# Shaping an antibody against an Aspergillus UBX domain-containing protein

The target is a UBX domain-containing protein from Aspergillus, possibly just one domain of it.

Target sequence: MSDRKRVIIRFDWDKFNDVNEKVINIIREDTGTDQFIVQPSYPPVYHPPPLSEDAIEKLKALDGVQLTFPDDEE

Starting antibody Fv: VH: EVQLVQSGAEVKKPGESLKISCKGSGYSSTIPLVGWVRQMPGEGLEWLGIIHVDEEDAKYSPSFQGQVTISVDKSINTAYLHWSSLKASDTAMYFCARYRKVDTLNIKMIHALDPWGQGTLVTVSS VL: EIQMTQSPSTLSASVGDRVTITCRASQSIGIYLAWYQQKPGKAPKLLIYKASTLESGVPSRFSASGSGTEFTLTISGLQPDDFATYYCQQQDVTSSAFGQGTKVEIK

The predicted pose of the binder on its target:
């Protein structure tokens, strides 16, 4: 748990199609699943299982991906 | 059923400002993506741009960047097309349309234009 | 910026004919292309999306195919209601460019 954090993943609406497959692949490779809670907005908001630091860094490098760390919000 | 209702025809002179509207109606949820399309007399369809209603964020065709402003009042589900100074070359029919999601796989968000508004004829002449 | 080019610009045909309209993209767009029909004084009507999927309520005499850069719309057994202008469009929210249109006229 100390190596993994909950993250909420949002997208720039005009970049979703360019980046989403990469985001799904990162989550799948890190957690072993592509089944997680999705808010059906435009674009969708992803609530994946807790992610490793390596996966978070890969997500941060993607253009049009926004991360929120709910455990850091007080 | 979703419907888009546009404001009525306009007759204007060069140099005047104009704002035309496109209001979504029906029982369905807010229309998140609205596009604007121009058709000059006897000519084809030209994409002007798109707005994300909730984010109030517009993108424009490069040919029209800086010539018109696309905006929205999301509290009344209404998109706008605005000219600060009309030119005779702005004479055209203007359509709004909803970007409807047509992909079921959710890997990509793919849209087609449906429904369309009825059109607003703008005539600019001295 | 992707350009969509239709051919022919105008097509003369008779009722019962098979007509084919071609749309070419300057770069690959996968299968993400829509077709619209427009009659004078009216808003366009969606016919086909994702290159080949027929919109609900559109007659089965309409069909389409293609991927990458080359796409076709076919009307098998042209009817009086089909004399109209047809447009292809790239299905991309950041650049939703139209072809210049193909007018289908009575011969």
């Amino acid at each position: 748990m100390s190596d993994r954090k909950r993250v909420i993943i949002r997208f720039d609406w005009d970049k979703f199609n360019d980046v989403n497959e990469k985001v799904i692949n990162i989550i799948r490779e890190d957690t072993g699943t592509d089944q997680f809670i999705v808010q059906p907005s435009y674009p969708p908001v992803y609530h994946p299982p807790p992610l490793s630091e390596d996966a978070i860094e890969k997500l941060k490098a993607l253009d049009g991906v926004q991360l929120t760390f709910p455990d850091d919000e007080e | 059923e979703v419907q888009l209702v546009q404001s009525g025809a306009e007759v204007k002179k060069p140099g005047e400002s104009l704002k035309i509207s496109c209001k979504g109606s029906g029982y369905s949820s807010t229309i998140p993506l609205v596009g604007w399309v121009r058709q000059m007399p006897g000519e084809g369809l030209e994409w002007l741009g798109i707005i994300h209603v909730d984010e109030e964020d517009a993108k424009y065709s490069p040919s029209f960047q800086g010539q018109v402003t696309i905006s929205v009042d999301k509290s009344i589900n209404t998109a706008y097309l605005h000219w600060s100074s009309l030119k005779a070359s702005d004479t055209a029919m203007y359509f709004c349309a909803r970007y409807r999601k047509v992909d079921t796989l959710n890997i990509k968000m793919i849209h087609a234009l449906d429904p369309w508004g009825q059109g607003t004829l703008v005539t600019v002449s001295s | 910026e992707i350009q969509m080019t239709q051919s022919p610009s105008t097509l003369s045909a008779s009722v019962g004919d098979r007509v084919t309209i071609t749309c070419r993209a300057s770069q690959s767009i996968g299968i993400y292309l829509a077709w619209y029909q427009q009659k004078p004084g009216k808003a366009p009507k969606l016919l086909i999306y994702k290159a080949s999927t027929l919109e609900s309520g559109v007659p089965s005499r309409f069909s389409a195919s293609g991927s990458g850069t080359e796409f076709t719309l076919t009307i098998s057994g042209l009817q009086p209601d089909d004399f109209a202008t047809y447009y292809c469009q790239q299905q991309d929210v950041t650049s939703s460019a139209f072809g210049q249109g193909t007018k289908v006229e009575i011969k």

The site combines helical residues F16, N17, N20 and E21 with loop residues W13, D14 and S41 to P44. Antibody residues are marked heavy or light and numbered sequentially along each chain; unmarked residues belong to the target. Every structure and every statement about binding here comes from computation, not measurement.

Each round alters the template, the best design so far, and is judged against it.

## Round 1

What does heavy K59→Y/I107→Q do?

Prediction: Binding weakens. In CDR-H2, tyrosine still lies against W13 but lacks lysine's positive charge, so the salt bridge to D14 disappears. The CDR-H3 glutamine keeps a backbone hydrogen bond to N20 and reaches E21, which may be poor compensation.

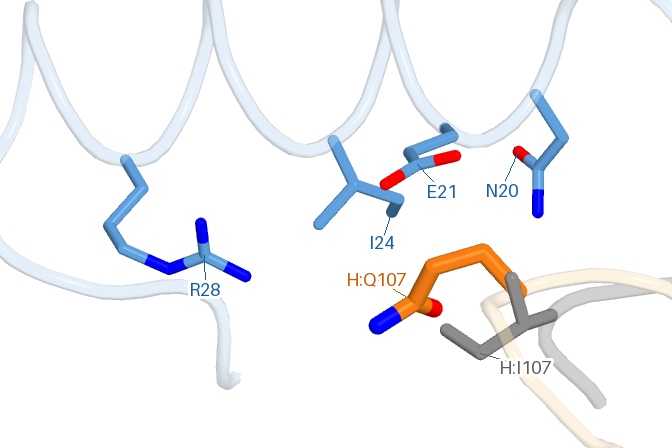
Heavy I107→Q near target N20 and E21, with the old side chain gray, the new one orange and target residues blue. The close-ups each come from a single predicted structure, whose polar contacts are dashed; the description keeps to bonds found in a majority of the models.

## Round 2

How does heavy I50→K/I107→S with light T94→I fare?

Prediction: Affinity is expected to fall sharply, and the model finds no reliable binding arrangement. Heavy I50 in CDR-H2 rests against W13, so a charge in this hydrophobic spot is a plausible culprit, though the three changes cannot be separated.

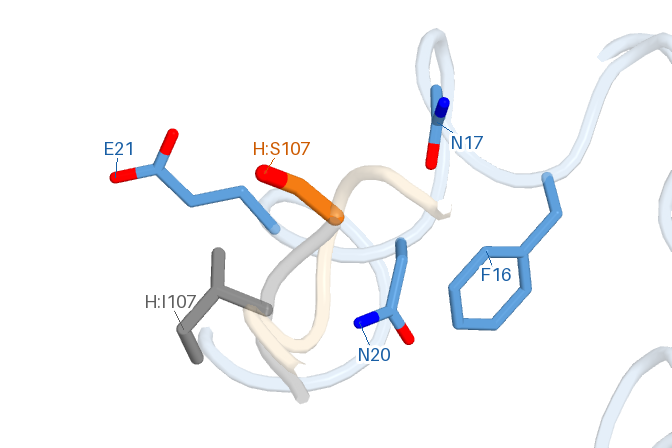
Heavy I107→S laid onto the template's pose, near target N17, N20 and E21.

## Round 3

What follows from heavy P32→E/H111→V?

Prediction: The variant is less likely to bind. In CDR-H1, glutamate trades proline's packing against Y42 for a hydrogen bond to that residue's backbone. In CDR-H3, valine only grazes Y42, where histidine's ring sat against it. Reduced cover for this tyrosine may explain the decline.

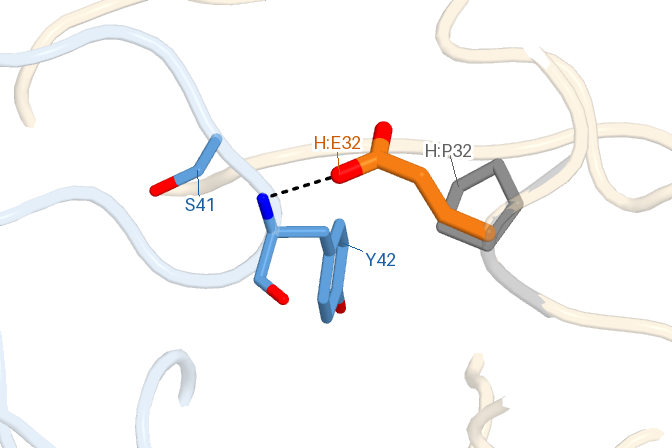
Heavy P32→E beside target S41 and Y42.

## Round 4

What happens with heavy I50→W/H52→Y?

Prediction: Binding weakens greatly, with no dependable placement on the target. Both original CDR-H2 residues contact W13, and heavy H52 also hydrogen-bonds to the Y42 backbone. Two larger rings may overcrowd this space.

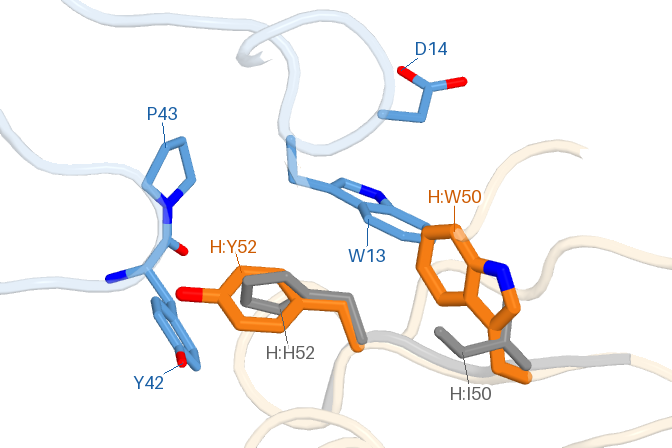
Heavy I50→W/H52→Y laid onto the template's pose, near target W13 and Y42.

## Round 5

How does heavy L33→F/I50→V/I107→V compare?

Prediction: Lower affinity is expected. Phenylalanine in CDR-H1 touches both W13 and Y42, as leucine does, and heavy V107 adds packing against N20 and E21. Heavy V50, however, is a carbon shorter than isoleucine and nearly loses W13, a possible source of the decline.

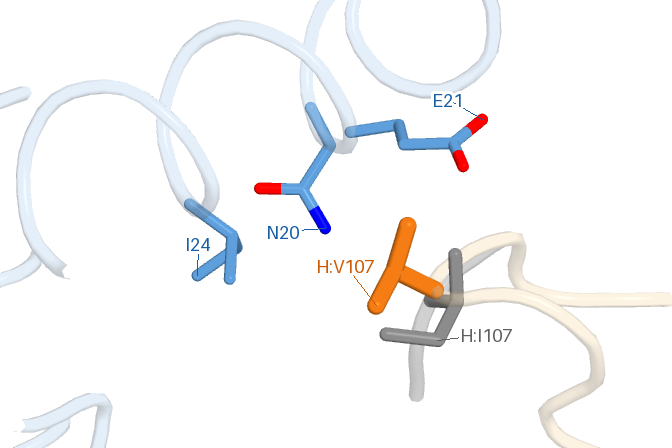
Heavy I107→V beside target N20, E21 and I24.

## Round 6

What is the effect of heavy E55→Q/K59→M?

Prediction: The pair weakens binding. Methionine preserves lysine's packing against W13 and D14 but cannot form the salt bridge. Glutamine, also in CDR-H2, only brushes W13, which glutamate contacted steadily. Together with round 1, this suggests that the charge pair matters.

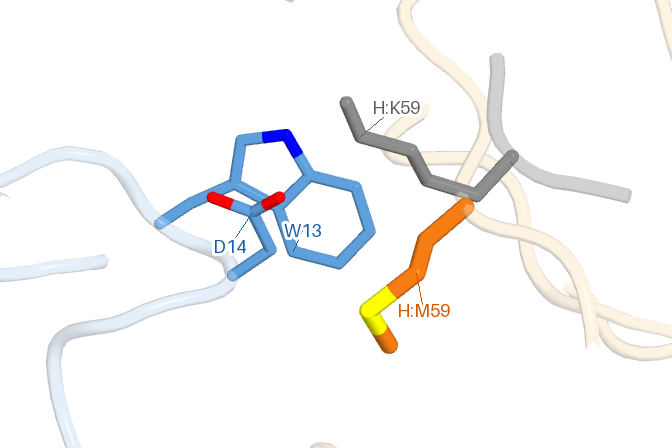
Heavy K59→M beside target W13 and D14.

## Round 7

Where does heavy P32→E/M109→Y lead?

Prediction: Binding strengthens, and this variant becomes the template. Glutamate hydrogen-bonds to the Y42 backbone and now packs against S41 and Y42. The CDR-H3 tyrosine retains methionine's contacts with F16, Y42 and P44 and its backbone bond to N17; a broad ring may fit among these cyclic side chains better.

Neither change is tested alone. Heavy K108 loses its hydrogen bond to the N17 backbone, as in rounds 1, 3 and 6, so that loss need not be decisive.

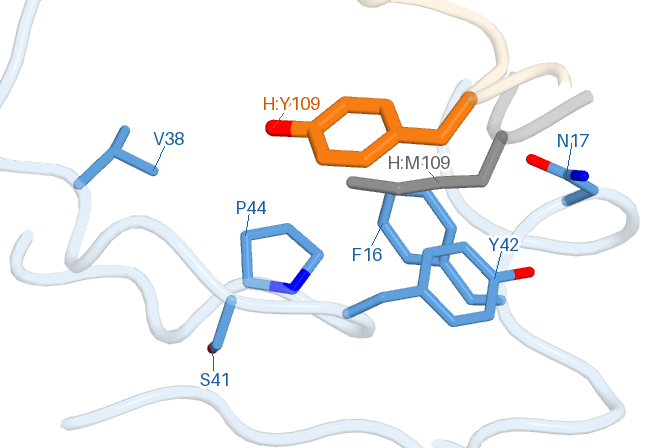
Heavy M109→Y among target F16, N17, Y42 and P44.

## Round 8

What comes of heavy T104→L/I107→G with light S96→G?

Prediction: This combination is expected to reduce affinity. Glycine keeps the backbone bond to N20 but drops the E21 contact that heavy I107 makes in this template. The other positions have no lasting target contact before or after, so the cause is unclear.

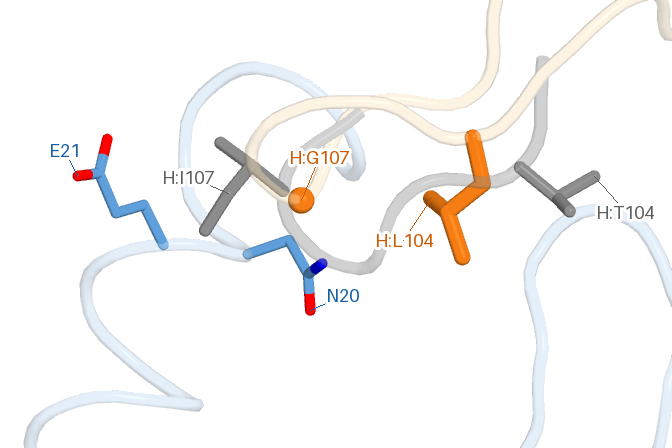
Heavy T104→L/I107→G with target N20 and E21.

## Round 9

How does the model judge heavy I107→G/Y109→L?

Prediction: Binding becomes less likely. Glycine again gives up E21. Leucine keeps F16, Y42 and the backbone bond to N17 but misses P44. Methionine and tyrosine both reach that proline, suggesting that heavy position 109 benefits from length.

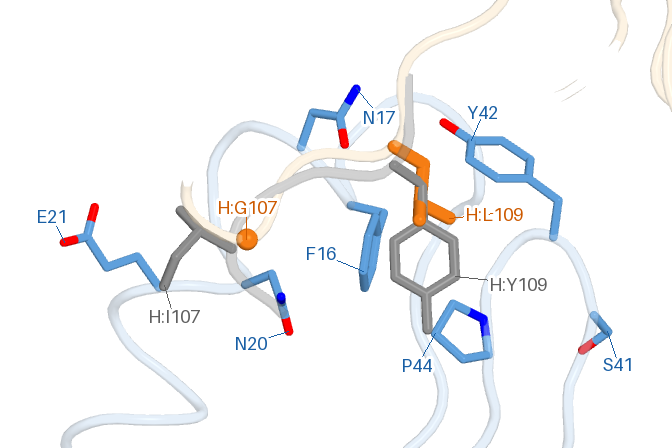
Heavy I107→G/Y109→L near target F16, N20, Y42 and P44.

## Round 10

What does heavy L33→F/H52→Y produce?

Prediction: The variant is far less likely to bind, and its placement is uncertain. Both original residues bridge W13 and Y42. Heavy F33 allowed a defined complex in round 5, whereas neither variant with heavy Y52 gives one. Suspicion therefore falls on the tyrosine, which may not reproduce histidine's compact fit and hydrogen bond.

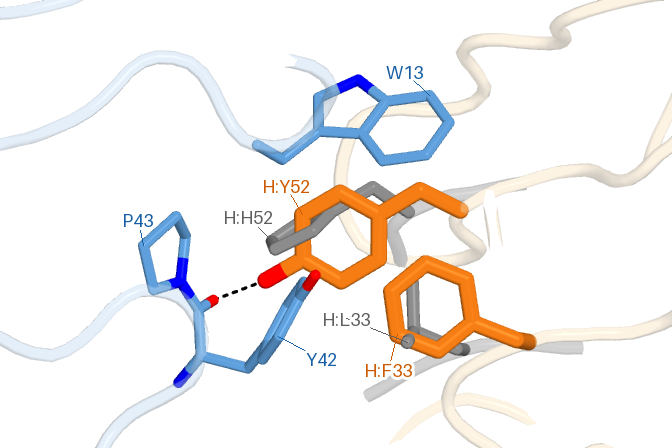
Heavy L33→F/H52→Y near target W13, Y42 and P43.

## Round 11

What results from heavy I107→G with light E55→D?

Prediction: Affinity is expected to rise, and both changes enter the template. Glycine again keeps the N20 bond and loses E21, while heavy K108 regains its bond to the N17 backbone. Light position 55, in CDR-L2, makes no steady target contact with either acid.

The contacts do not fully explain the gain. Since the same glycine appears in rounds 8 and 9, its companion changes probably influence the outcome.

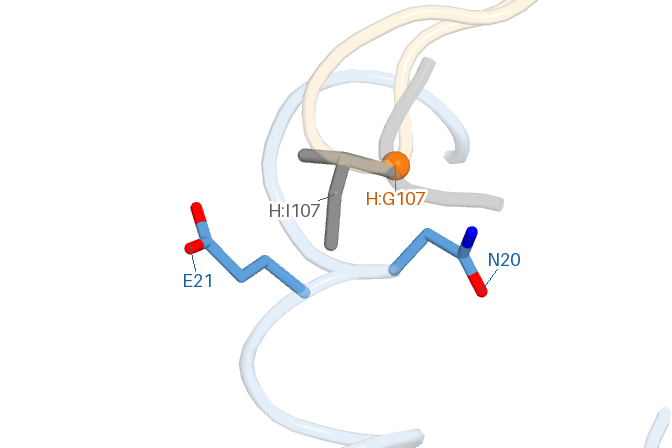
Heavy I107→G beside target N20 and E21.

## Round 12

How does heavy L33→T with light T94→V perform?

Prediction: Binding is much weaker, with no trustworthy complex to inspect. Shorter, polar threonine may fail to bridge W13 and Y42 as leucine does. The light change removes a hydroxyl from a CDR-L3 residue that touches D14 and could also contribute.

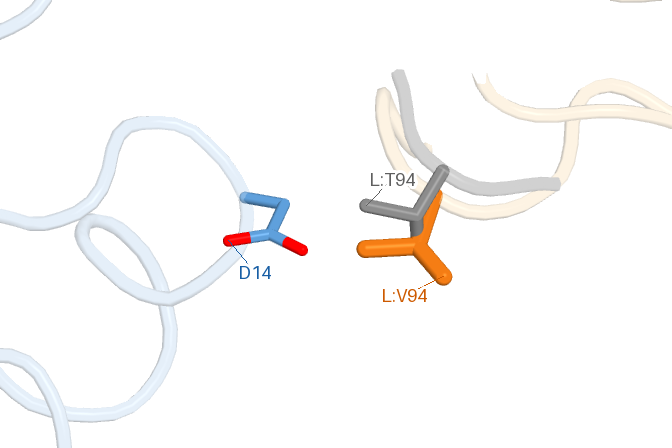
Light T94→V laid onto the template's pose, beside target D14.

## Round 13

What does light I31→L/Y32→F/T94→I bring?

Prediction: The set strengthens binding and is carried into the template. Isoleucine keeps threonine's contact with D14 and extends to W13, against which heavy D57 also gains packing. The two CDR-L1 positions remain without steady target contacts.

Fuller enclosure of the tryptophan is a plausible explanation, though not an isolated one. Light I94 also appears in round 2, so that setback more likely stems from the heavy changes.

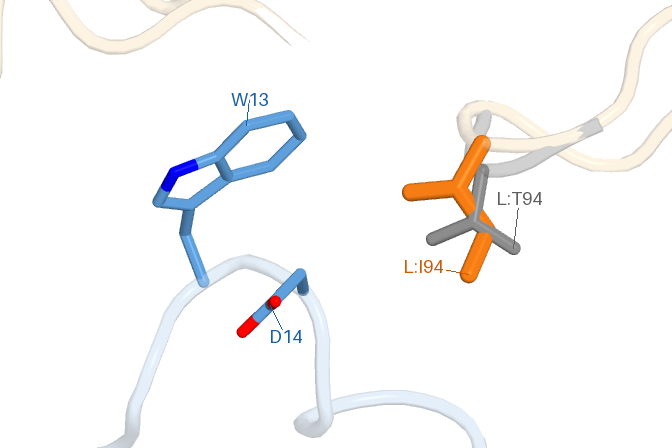
Light T94→I beside target W13 and D14.

## Round 14

What happens with heavy K59→R/G107→V/H111→R?

Prediction: A large drop in affinity is expected. Heavy R59 keeps the D14 salt bridge but no longer packs against that residue. Heavy R111 still touches Y42, and valine adds packing against N20 and E21.

Elsewhere, heavy E55 and D57 lose their packing on W13, and heavy E32 loses S41. The bulkier side chains may displace neighbouring loops, so keeping the charge pair is apparently not enough.

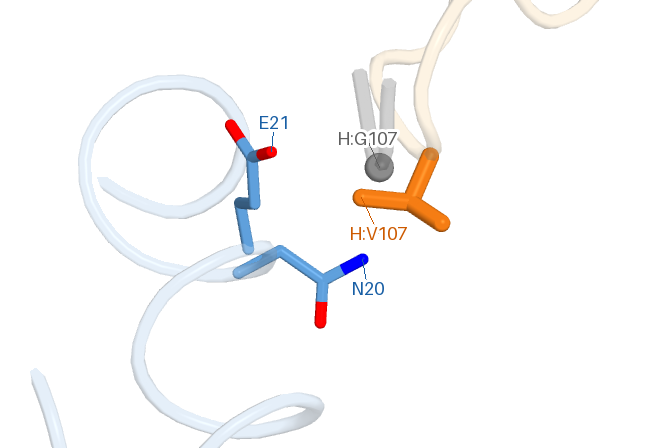
Heavy G107→V beside target N20 and E21.

## Round 15

How does heavy L33→V/I50→T turn out?

Prediction: By the model, binding is less likely. Valine retains Y42 but loses W13, while threonine still touches W13 with a smaller, more polar side chain. Light V93 gains packing on W13 and heavy D57 loses it. Overall, the tryptophan probably has poorer hydrophobic cover.

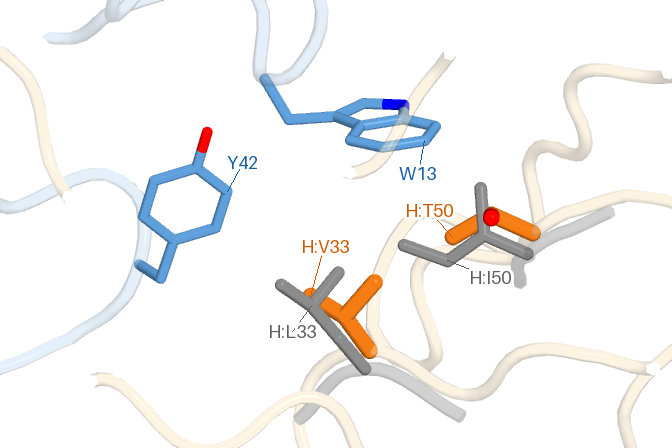
Heavy L33→V/I50→T near target W13 and Y42.

## The best design

The round 13 template is the overall best, carrying heavy P32→E/I107→G/M109→Y and light I31→L/Y32→F/E55→D/T94→I. It is predicted to bind far more strongly than the starting antibody, with a confidently modelled interface.

Final sequence: VH: EVQLVQSGAEVKKPGESLKISCKGSGYSSTIELVGWVRQMPGEGLEWLGIIHVDEEDAKYSPSFQGQVTISVDKSINTAYLHWSSLKASDTAMYFCARYRKVDTLNGKYIHALDPWGQGTLVTVSS VL: EIQMTQSPSTLSASVGDRVTITCRASQSIGLFLAWYQQKPGKAPKLLIYKASTLDSGVPSRFSASGSGTEFTLTISGLQPDDFATYYCQQQDVISSAFGQGTKVEIK

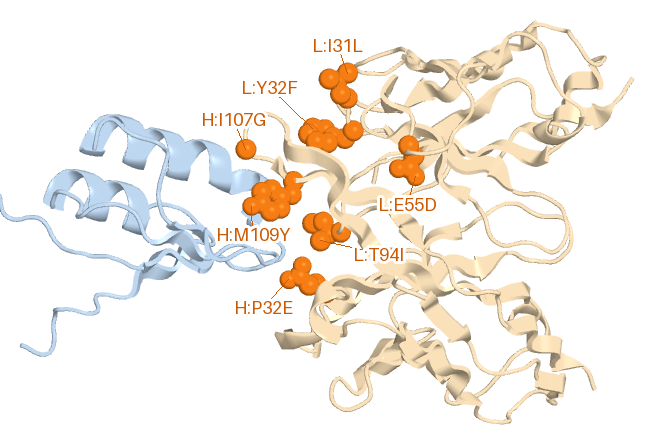
The final complex, with the target pale blue, the antibody pale orange and side chains that differ from the start as orange spheres.

## What this target wants

The predictions favor a close fit around W13 and Y42. Medium-sized hydrophobic residues, heavy L33 and I50 and light I94, surround W13 alongside heavy E55 and the hydrogen-bonding heavy D57. Heavy H52 and E32 bond to the Y42 backbone, while heavy H111 covers that residue. Lysine at heavy 59 pairs with D14.

In CDR-H3, the predictions favor a long side chain at heavy 109 that spans F16, Y42 and P44, with tyrosine in the best design. Hydrogen bonds from heavy 107 to 109 hold N20 and N17. Heavy 107 bonds through its backbone, so glycine can serve.

Although these changes are only tested in combination, the predictions argue against shrinking heavy 33, 50 or 111, putting charge or a large ring at heavy 50, placing tyrosine at heavy 52, and removing the positive charge that faces D14.